# Nanobody mutations at the surface of a thioesterase domain

The target is a thioesterase domain-containing protein from Pseudomonadota. The nanobody's site spans several strands and their neighboring loops, mixing exposed aromatic and charged side chains.

Target sequence: MDDDLDARIRSGQALSESMGNFRVTGWDAQRKVASATFTVRREYCHTNGTIAQGGFITAWLDAAMAHAVIHDTGHTQTVFSLEIKVSFYEKVGPGEGTVEGRVIRRGKRIAFMEAALYNANGQLAAEATSTGILAPL

Starting nanobody: QVQLVESGGGLVQAGGSLRLSCAASGFTVSRRDMAWFRRAPGKEREFVAAIRRAFREIFYTDSVKGRFTISRDHAKNTVSLQMNSLRPEDTAVYYCATILGGIKARYWGQGTRVTVSA

In silico complex, binder last:
């Protein structure tokens, strides 16, 4: 029993570590915004290690939205994405990045979310919207 | 290099208005979060207002809500602070800043002085 819980905790830590040490740094309940940091590693980048692949950027945006739902529900529910739309505005190079996820609207079964990602230069580099299905943790 | 230049400060009577402007130069700033801070004589710098790109959020400190309006002009690459119904306690040097992570400032301008006389 305790070994199974430890395995789930270790698996979640391993995923976060593989995503550039993705770490939730704050939750603002009035705005319904979760904030997180991550490191863009060179192995996530194309063009001679200088530009983060869009799939990694999407993963950071998606994680921020999911954490916003988890916090908004008091850690009783998570969300499974039905769709994610991402707009890419600026290059994201190696270094520290930040991302915020926001719950736009949450019903009993459906959550609507958005996210914003900043590159190491402080520029808004990508945004996302997403719809997802709520599920028990 | 980020360079921010504030203007529009001056002496004004209580109840009056001023409009501060902040111009960015030496780089292209198209998707940054911007803020105004102020420092009154003998006091620490305090947050006044912020305008964010993410989620189109705007924040004000409580003492200026309803009196001050922050705005952005993308074409001119400027941020402005319209200050109405000014009070003597609004006397300060006002600074424009770039911010990251809420209201944490990263780069500052040199400031513009606002003096509100009784």
């Amino acid at each position: 029993m305790d070994d199974d819980l430890d395995a789930r905790i270790r698996s979640g830590q391993a995923l976060s570590e593989s995503m550039g040490n993705f770490r939730v740094t704050g939750w603002d309940a009035q705005r319904k915004v979760a904030s997180a940091t991550f490191t863009v590693r060179r192995e996530y980048c194309h063009t001679n290690g200088t530009i983060a692949q869009g799939g990694f950027i999407t993963a950071w945006l998606d994680a921020a939205m999911a954490h916003a739902v988890i916090h908004d529900t008091g850690h009783t529910q998570t969300v499974f994405s039905l769709e994610i739309k991402v707009s890419f505005y600026e290059k994201v190079g190696p270094g520290e990045g930040t991302v915020e996820g926001r719950v736009i609207r949450r019903g009993k079964r459906i959550a609507f979310m958005e996210a914003a990602l900043y590159n190491a230069n402080g520029q808004l580099a990508a945004e996302a919207t997403s719809t997802g299905i709520l599920a028990p943790l | 290099q980020v360079q921010l230049v504030e203007s529009g400060g001056g002496l004004v009577q209580a109840g009056g208005s001023l409009r501060l402007s902040c111009a960015a130069s030496g780089f292209t700033v198209s998707r940054r979060d911007m803020a105004w801070f102020r420092r009154a004589p003998g006091k620490e710098r305090e947050f006044v207002a912020a305008i964010r790109r993410a989620f189109r959020e705007i924040f004000y400190t409580d003492s200026v809500k309803g009196r001050f309006t922050i705005s952005r002009d993308h074409a001119k690459n400027t941020v402005s602070l319209q200050m109405n119904s000014l009070r003597p306690e609004d006397t300060a040097v006002y600074y424009c800043a770039t911010i990251l992570g809420g209201i944490k400032a990263r780069y500052w301008g040199q400031g513009t002085r606002v003096t509100v006389s009784a």

Numbering is sequential along each chain and follows no antibody scheme. All structures and binding outcomes here come from computation, not experiment.

Initially, CDR1 meets the target loops carrying Y89, E90 and L124, along with target Y118. CDR2 lies across the strands around target E100 and Y118 and reaches target R31, while CDR3 hydrogen-bonds to target A120. Each candidate is compared with the working design, the best so far.

## 1. D33W and F59E

D33W with F59E is strongly disfavored by the calculation. In the working design, CDR1's D33 hydrogen-bonds to target Y118, and CDR2's F59 rests against target R31. The candidate cannot be placed reliably, so neither mutation can be singled out.

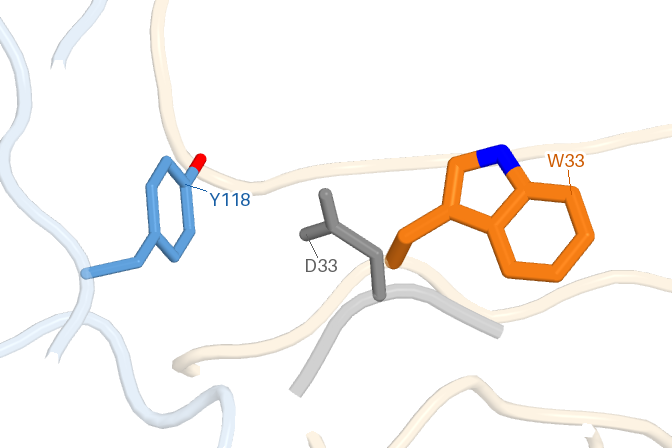
D33W beside target Y118, with the old side chain gray, the new one orange and target residues blue. The close-ups each come from a single predicted structure, whose polar contacts are dashed; the description keeps to bonds found in a majority of the models.

## 2. A54P and F55L

The CDR2 pair A54P and F55L makes a much poorer predicted binder, with no dependable pose. Proline lacks a backbone NH, which may cost the backbone hydrogen bond between A54 and target Y118. Leucine may poorly replace the F55 ring spread over target V33, E100, R102, E114 and A115.

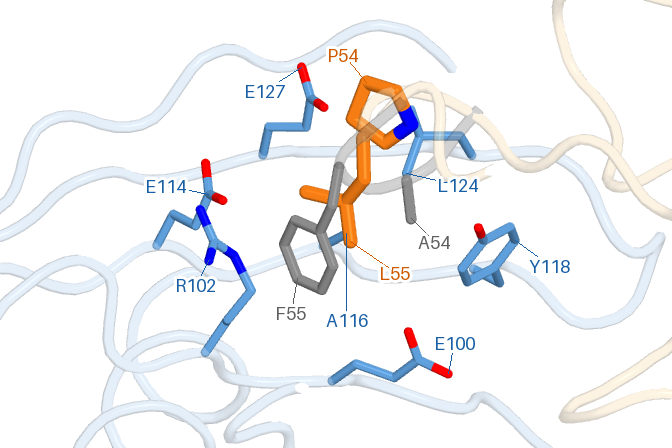
A54P and F55L overlaid on the earlier pose, near target E100, R102, E114 and Y118.

## 3. R32Q and R52E

The calculation strongly disfavors R32Q with R52E. Binder R32 hydrogen-bonds to the backbone of target N121, and binder R52 forms a salt bridge with target E100. Glutamate could repel E100 despite having target R31 nearby, though the candidate's placement is uncertain.

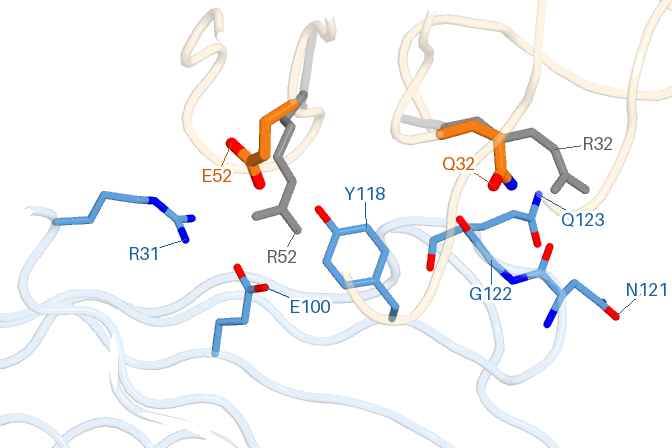
R32Q and R52E overlaid on the earlier pose, near target R31, E100 and N121.

## 4. R32Y and I103F

R32Y with I103F is a better predicted binder and becomes the working design. Y32 trades arginine's hydrogen bond for packing against target G122 and Q123, where glycine plausibly leaves room for a ring. CDR3 position 103 makes no lasting contact either way. Elsewhere, binder R106 settles against target N121, and binder A54 loses its hydrogen bond.

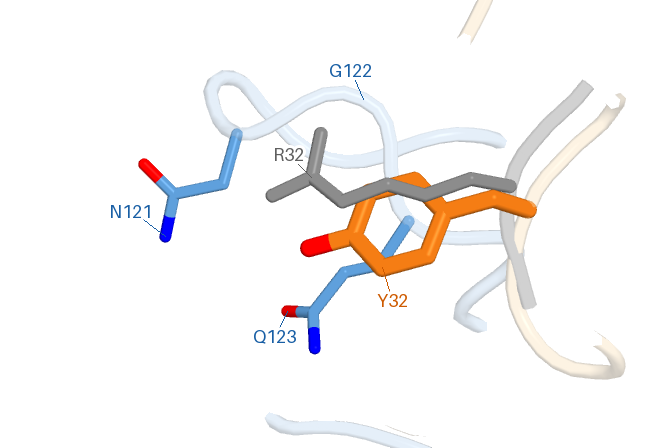
R32Y beside target N121, G122 and Q123.

## 5. D33Y and R53H

Together, D33Y and R53H give a poorer predicted binder. Y33 loses aspartate's hold on target Y118. Binder R53 lies against target L124 and forms a salt bridge with target E127, whereas the shorter histidine offers only a hydrogen bond to E127. Either loss could matter.

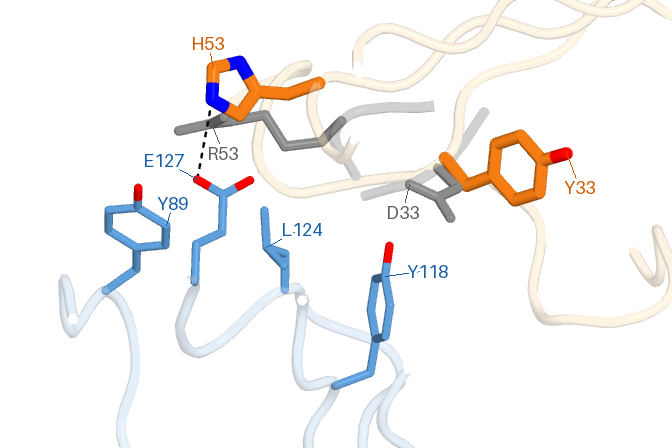
D33Y and R53H with target Y89, Y118, L124 and E127.

## 6. E57Y and R106T

E57Y plus R106T is heavily disfavored by the calculation. The mutations remove the CDR2 charge that pairs with target R31 and the CDR3 arginine that hydrogen-bonds to the backbone of target A120 and N121. No trustworthy pose shows what replaces them.

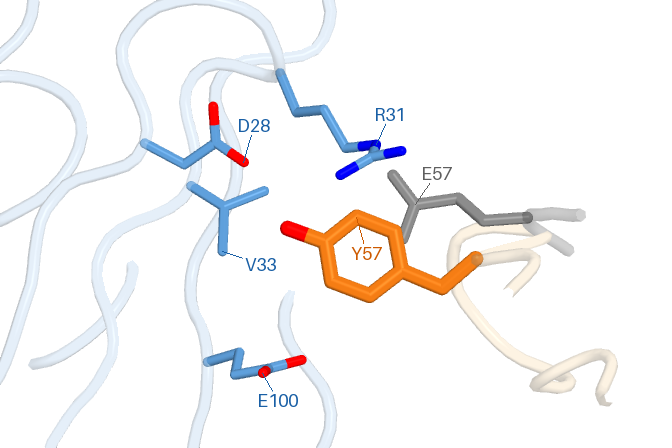
E57Y among target D28, R31, V33 and E100.

## 7. Y32V and G101A

The calculation favors Y32V with G101A, and both carry forward. V32 gives up tyrosine's packing, and binder R31 loses contacts too. However, CDR3's A101 now rests on target Y118 and makes a backbone-to-backbone hydrogen bond with target G122, where glycine had no stable contact. This foothold may outweigh the CDR1 losses.

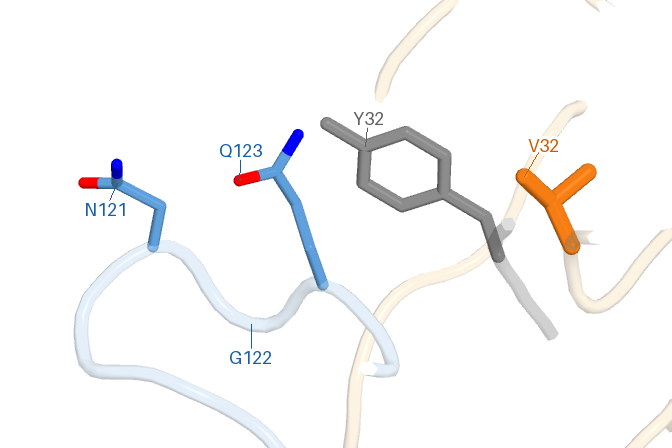
Y32V beside target N121, G122 and Q123.

## 8. A54H, A101F and R106N

Combining A54H, A101F and R106N yields a far poorer predicted binder. Binder A54 and R106 only graze the target, while A101 sits against target Y118. Rings may not fit where the alanines do, but without a reliable pose this remains conjecture.

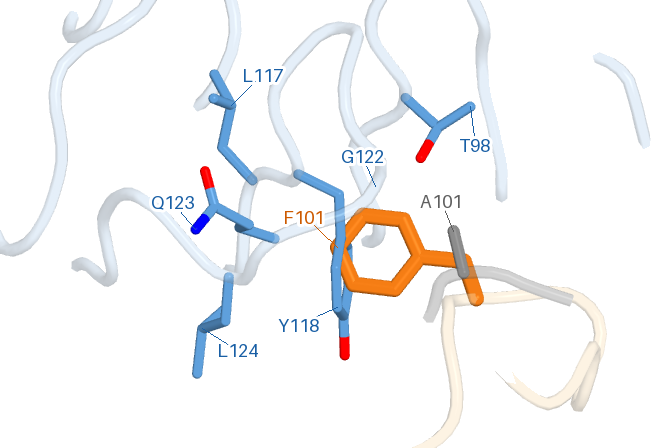
A101F overlaid on the earlier pose, near target T98, Y118 and G122.

## 9. E57T and A101D

E57T with A101D is strongly disfavored by the calculation, and its placement is unresolved. Threonine cannot keep the salt bridge from E57 to target R31. Aspartate would put a charge where alanine meets target Y118, which is probably costly to bury.

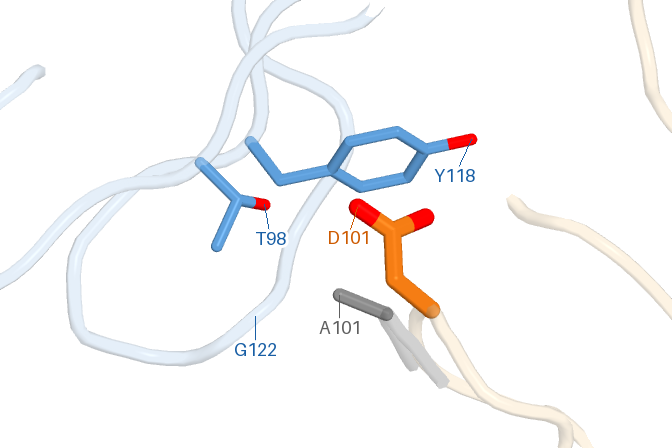
A101D overlaid on the earlier pose, near target T98, Y118 and G122.

## 10. D33Y and F59Y

With D33Y and F59Y, the candidate is a much poorer predicted binder. Y59 hydrogen-bonds to target R31 in place of phenylalanine's packing. Meanwhile, target Y118 loses its hydrogen bonds to binder positions 33 and 52, again suggesting that tyrosine substitutes badly for D33.

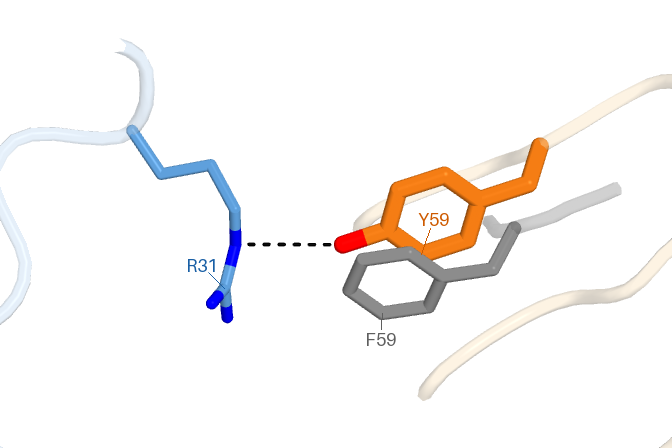
F59Y beside target R31.

## 11. V32Y, L100I and R106H

V32Y, L100I and R106H are favored by the calculation as a group and enter the working design. Y32 regains target G122 and Q123. I100 reaches target Y118 as well as G122, which leucine already touches. H106 lies against target N121 and G122 and hydrogen-bonds to the N121 backbone, whereas arginine only brushes target Q123. Fuller coverage of this loop may offset binder R53 losing its salt bridge to target E127.

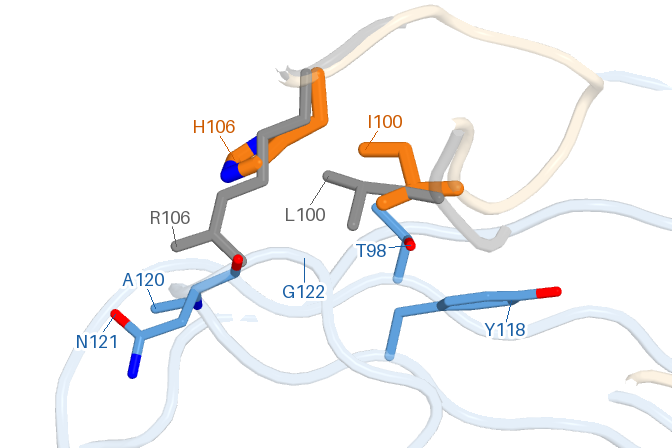
L100I and R106H near target Y118, N121 and G122, with the old binder overlaid on the new pose.

## 12. V29L, R31K and H106N

V29L, R31K and H106N produce a better predicted binder, the new working design. Binder K31 keeps the salt bridge to target E90, adding packing there and a backbone-to-backbone hydrogen bond with target L124. Position 29 has no persistent contact, and N106 loses most of histidine's. The contacts point toward lysine, although its effect is not isolated.

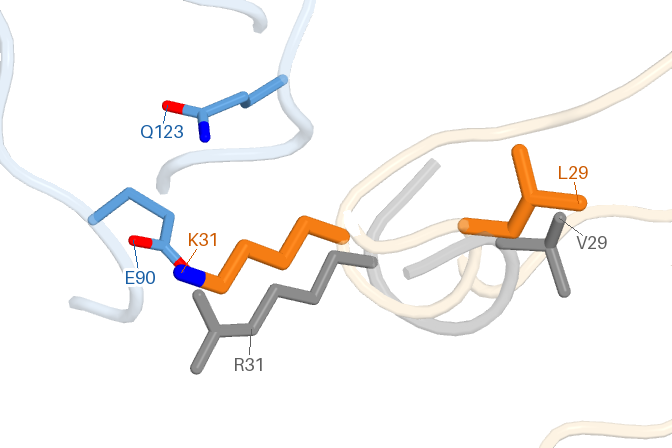
R31K and V29L with target E90 and Q123.

## 13. I99W, I100W and G102K

The calculation heavily disfavors the CDR3 mutations I99W, I100W and G102K. W100 touches more of the target loop than isoleucine does, but W99 finds no stable partner, and K102 loses glycine's backbone hydrogen bond to target E100. The bond from binder A101 to target T98 also disappears, suggesting that bulk displaces CDR3 from the strand.

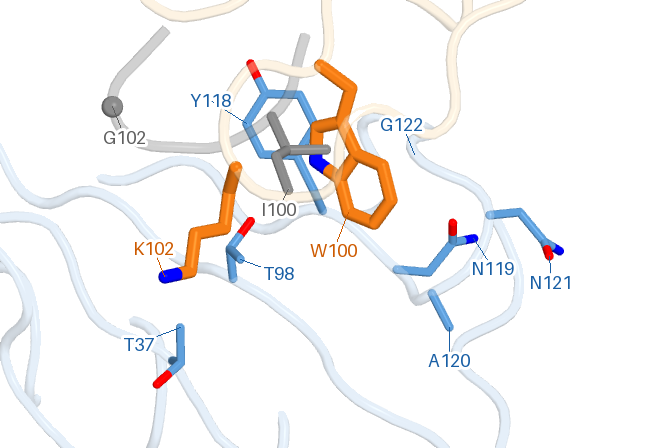
I100W and G102K near target T37, T98, Y118 and N121.

## 14. D33W and I100L

D33W with I100L is a far poorer predicted binder. W33 only skims target Y118, without aspartate's hydrogen bond. L100 lets go of Y118 and hardly reaches target G122. Both mutations loosen contact with the same tyrosine, which gains by binder R53 apparently cannot repay.

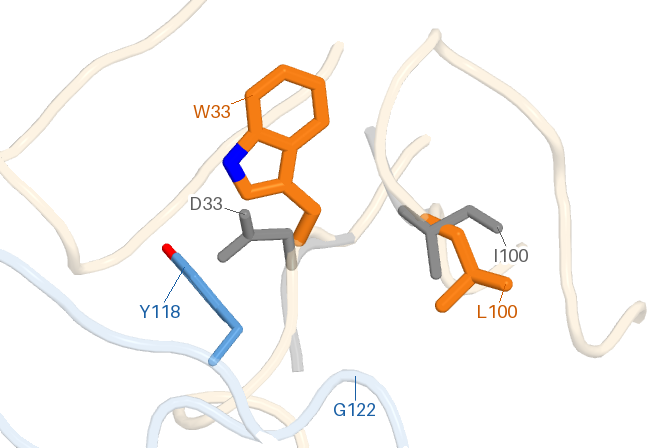
D33W and I100L near target Y118 and G122, with the old binder overlaid on the new pose.

## 15. K31R and A101G

Restoring two starting residues through K31R and A101G is strongly disfavored by the calculation. Arginine keeps lysine's contacts and adds others, so its contacts do not explain the decline. Glycine loses alanine's packing on target T98, V99, E100 and Y118 and its backbone hydrogen bond to T98, making it the likelier cause.

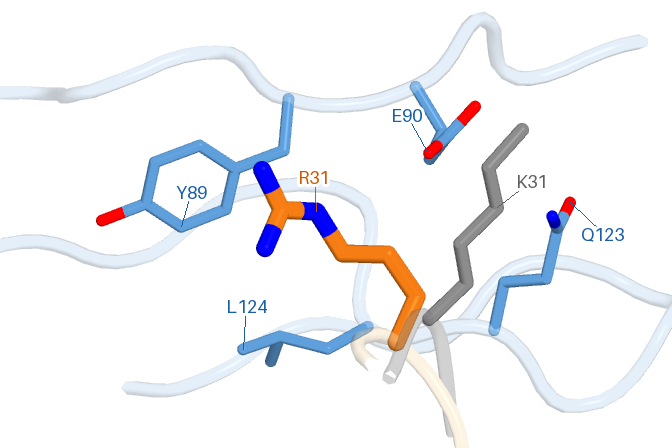
K31R among target Y89, E90, Q123 and L124.

## 16. F55Y, A101K and F103Q

F55Y, A101K and F103Q make a much poorer predicted binder, with no credible pose. In the working design, F55 and A101 lie against the target strands, and F103 against target R31. An added hydroxyl, a long charged side chain or a lost ring could each disturb that packing.

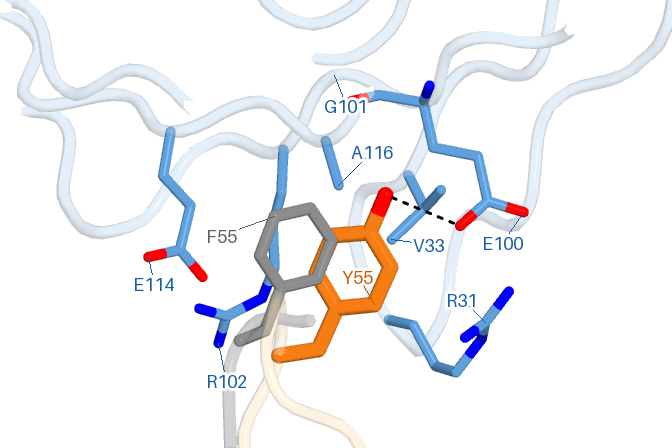
F55Y among target V33, E100, R102, E114 and A116.

## The final design and what the target wants

Candidate 12 is the best overall and a far better predicted binder than the start. It carries V29L, R31K, R32Y, L100I, G101A, I103F and R106N, and its interface is modelled with confidence.

Final nanobody: QVQLVESGGGLVQAGGSLRLSCAASGFTLSKYDMAWFRRAPGKEREFVAAIRRAFREIFYTDSVKGRFTISRDHAKNTVSLQMNSLRPEDTAVYYCATIIAGFKANYWGQGTRVTVSA

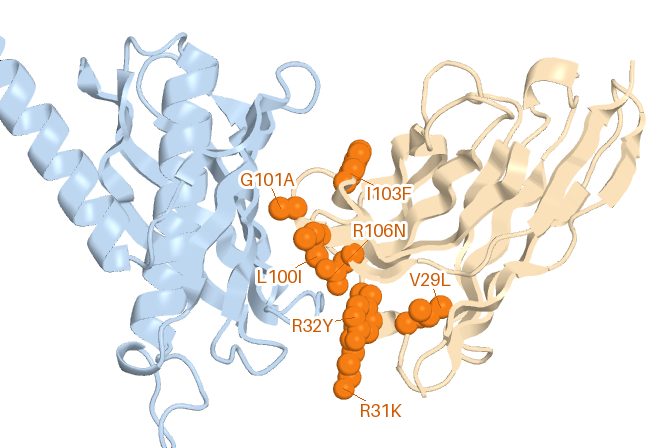
The final complex, with the target pale blue, the binder pale orange and side chains that differ from the start as orange spheres.

Because mutations come in groups, preferences at single positions are inferences. The predictions favor surrounding target Y118 with hydrogen bonds from binder D33 and R52 and compact nonpolar side chains at binder I100 and A101. Small residues at binder 101 and 102 appear to let the backbone bond to target T98 and E100, with alanine at 101 supplying packing that glycine lacks.

Around this center, the predictions favor complementary charges: binder K31, R52 and E57 opposite target E90, E100 and R31, respectively. Aromatic rings add packing, with binder F55 on the strands, Y32 on target G122 and Q123, and F59 and F103 on target R31.

The calculation disfavors candidates that put large rings at binder 33, enlarge A54, replace F55, add bulk or charge at binder 99–102, or remove the salt bridges of R52 and E57.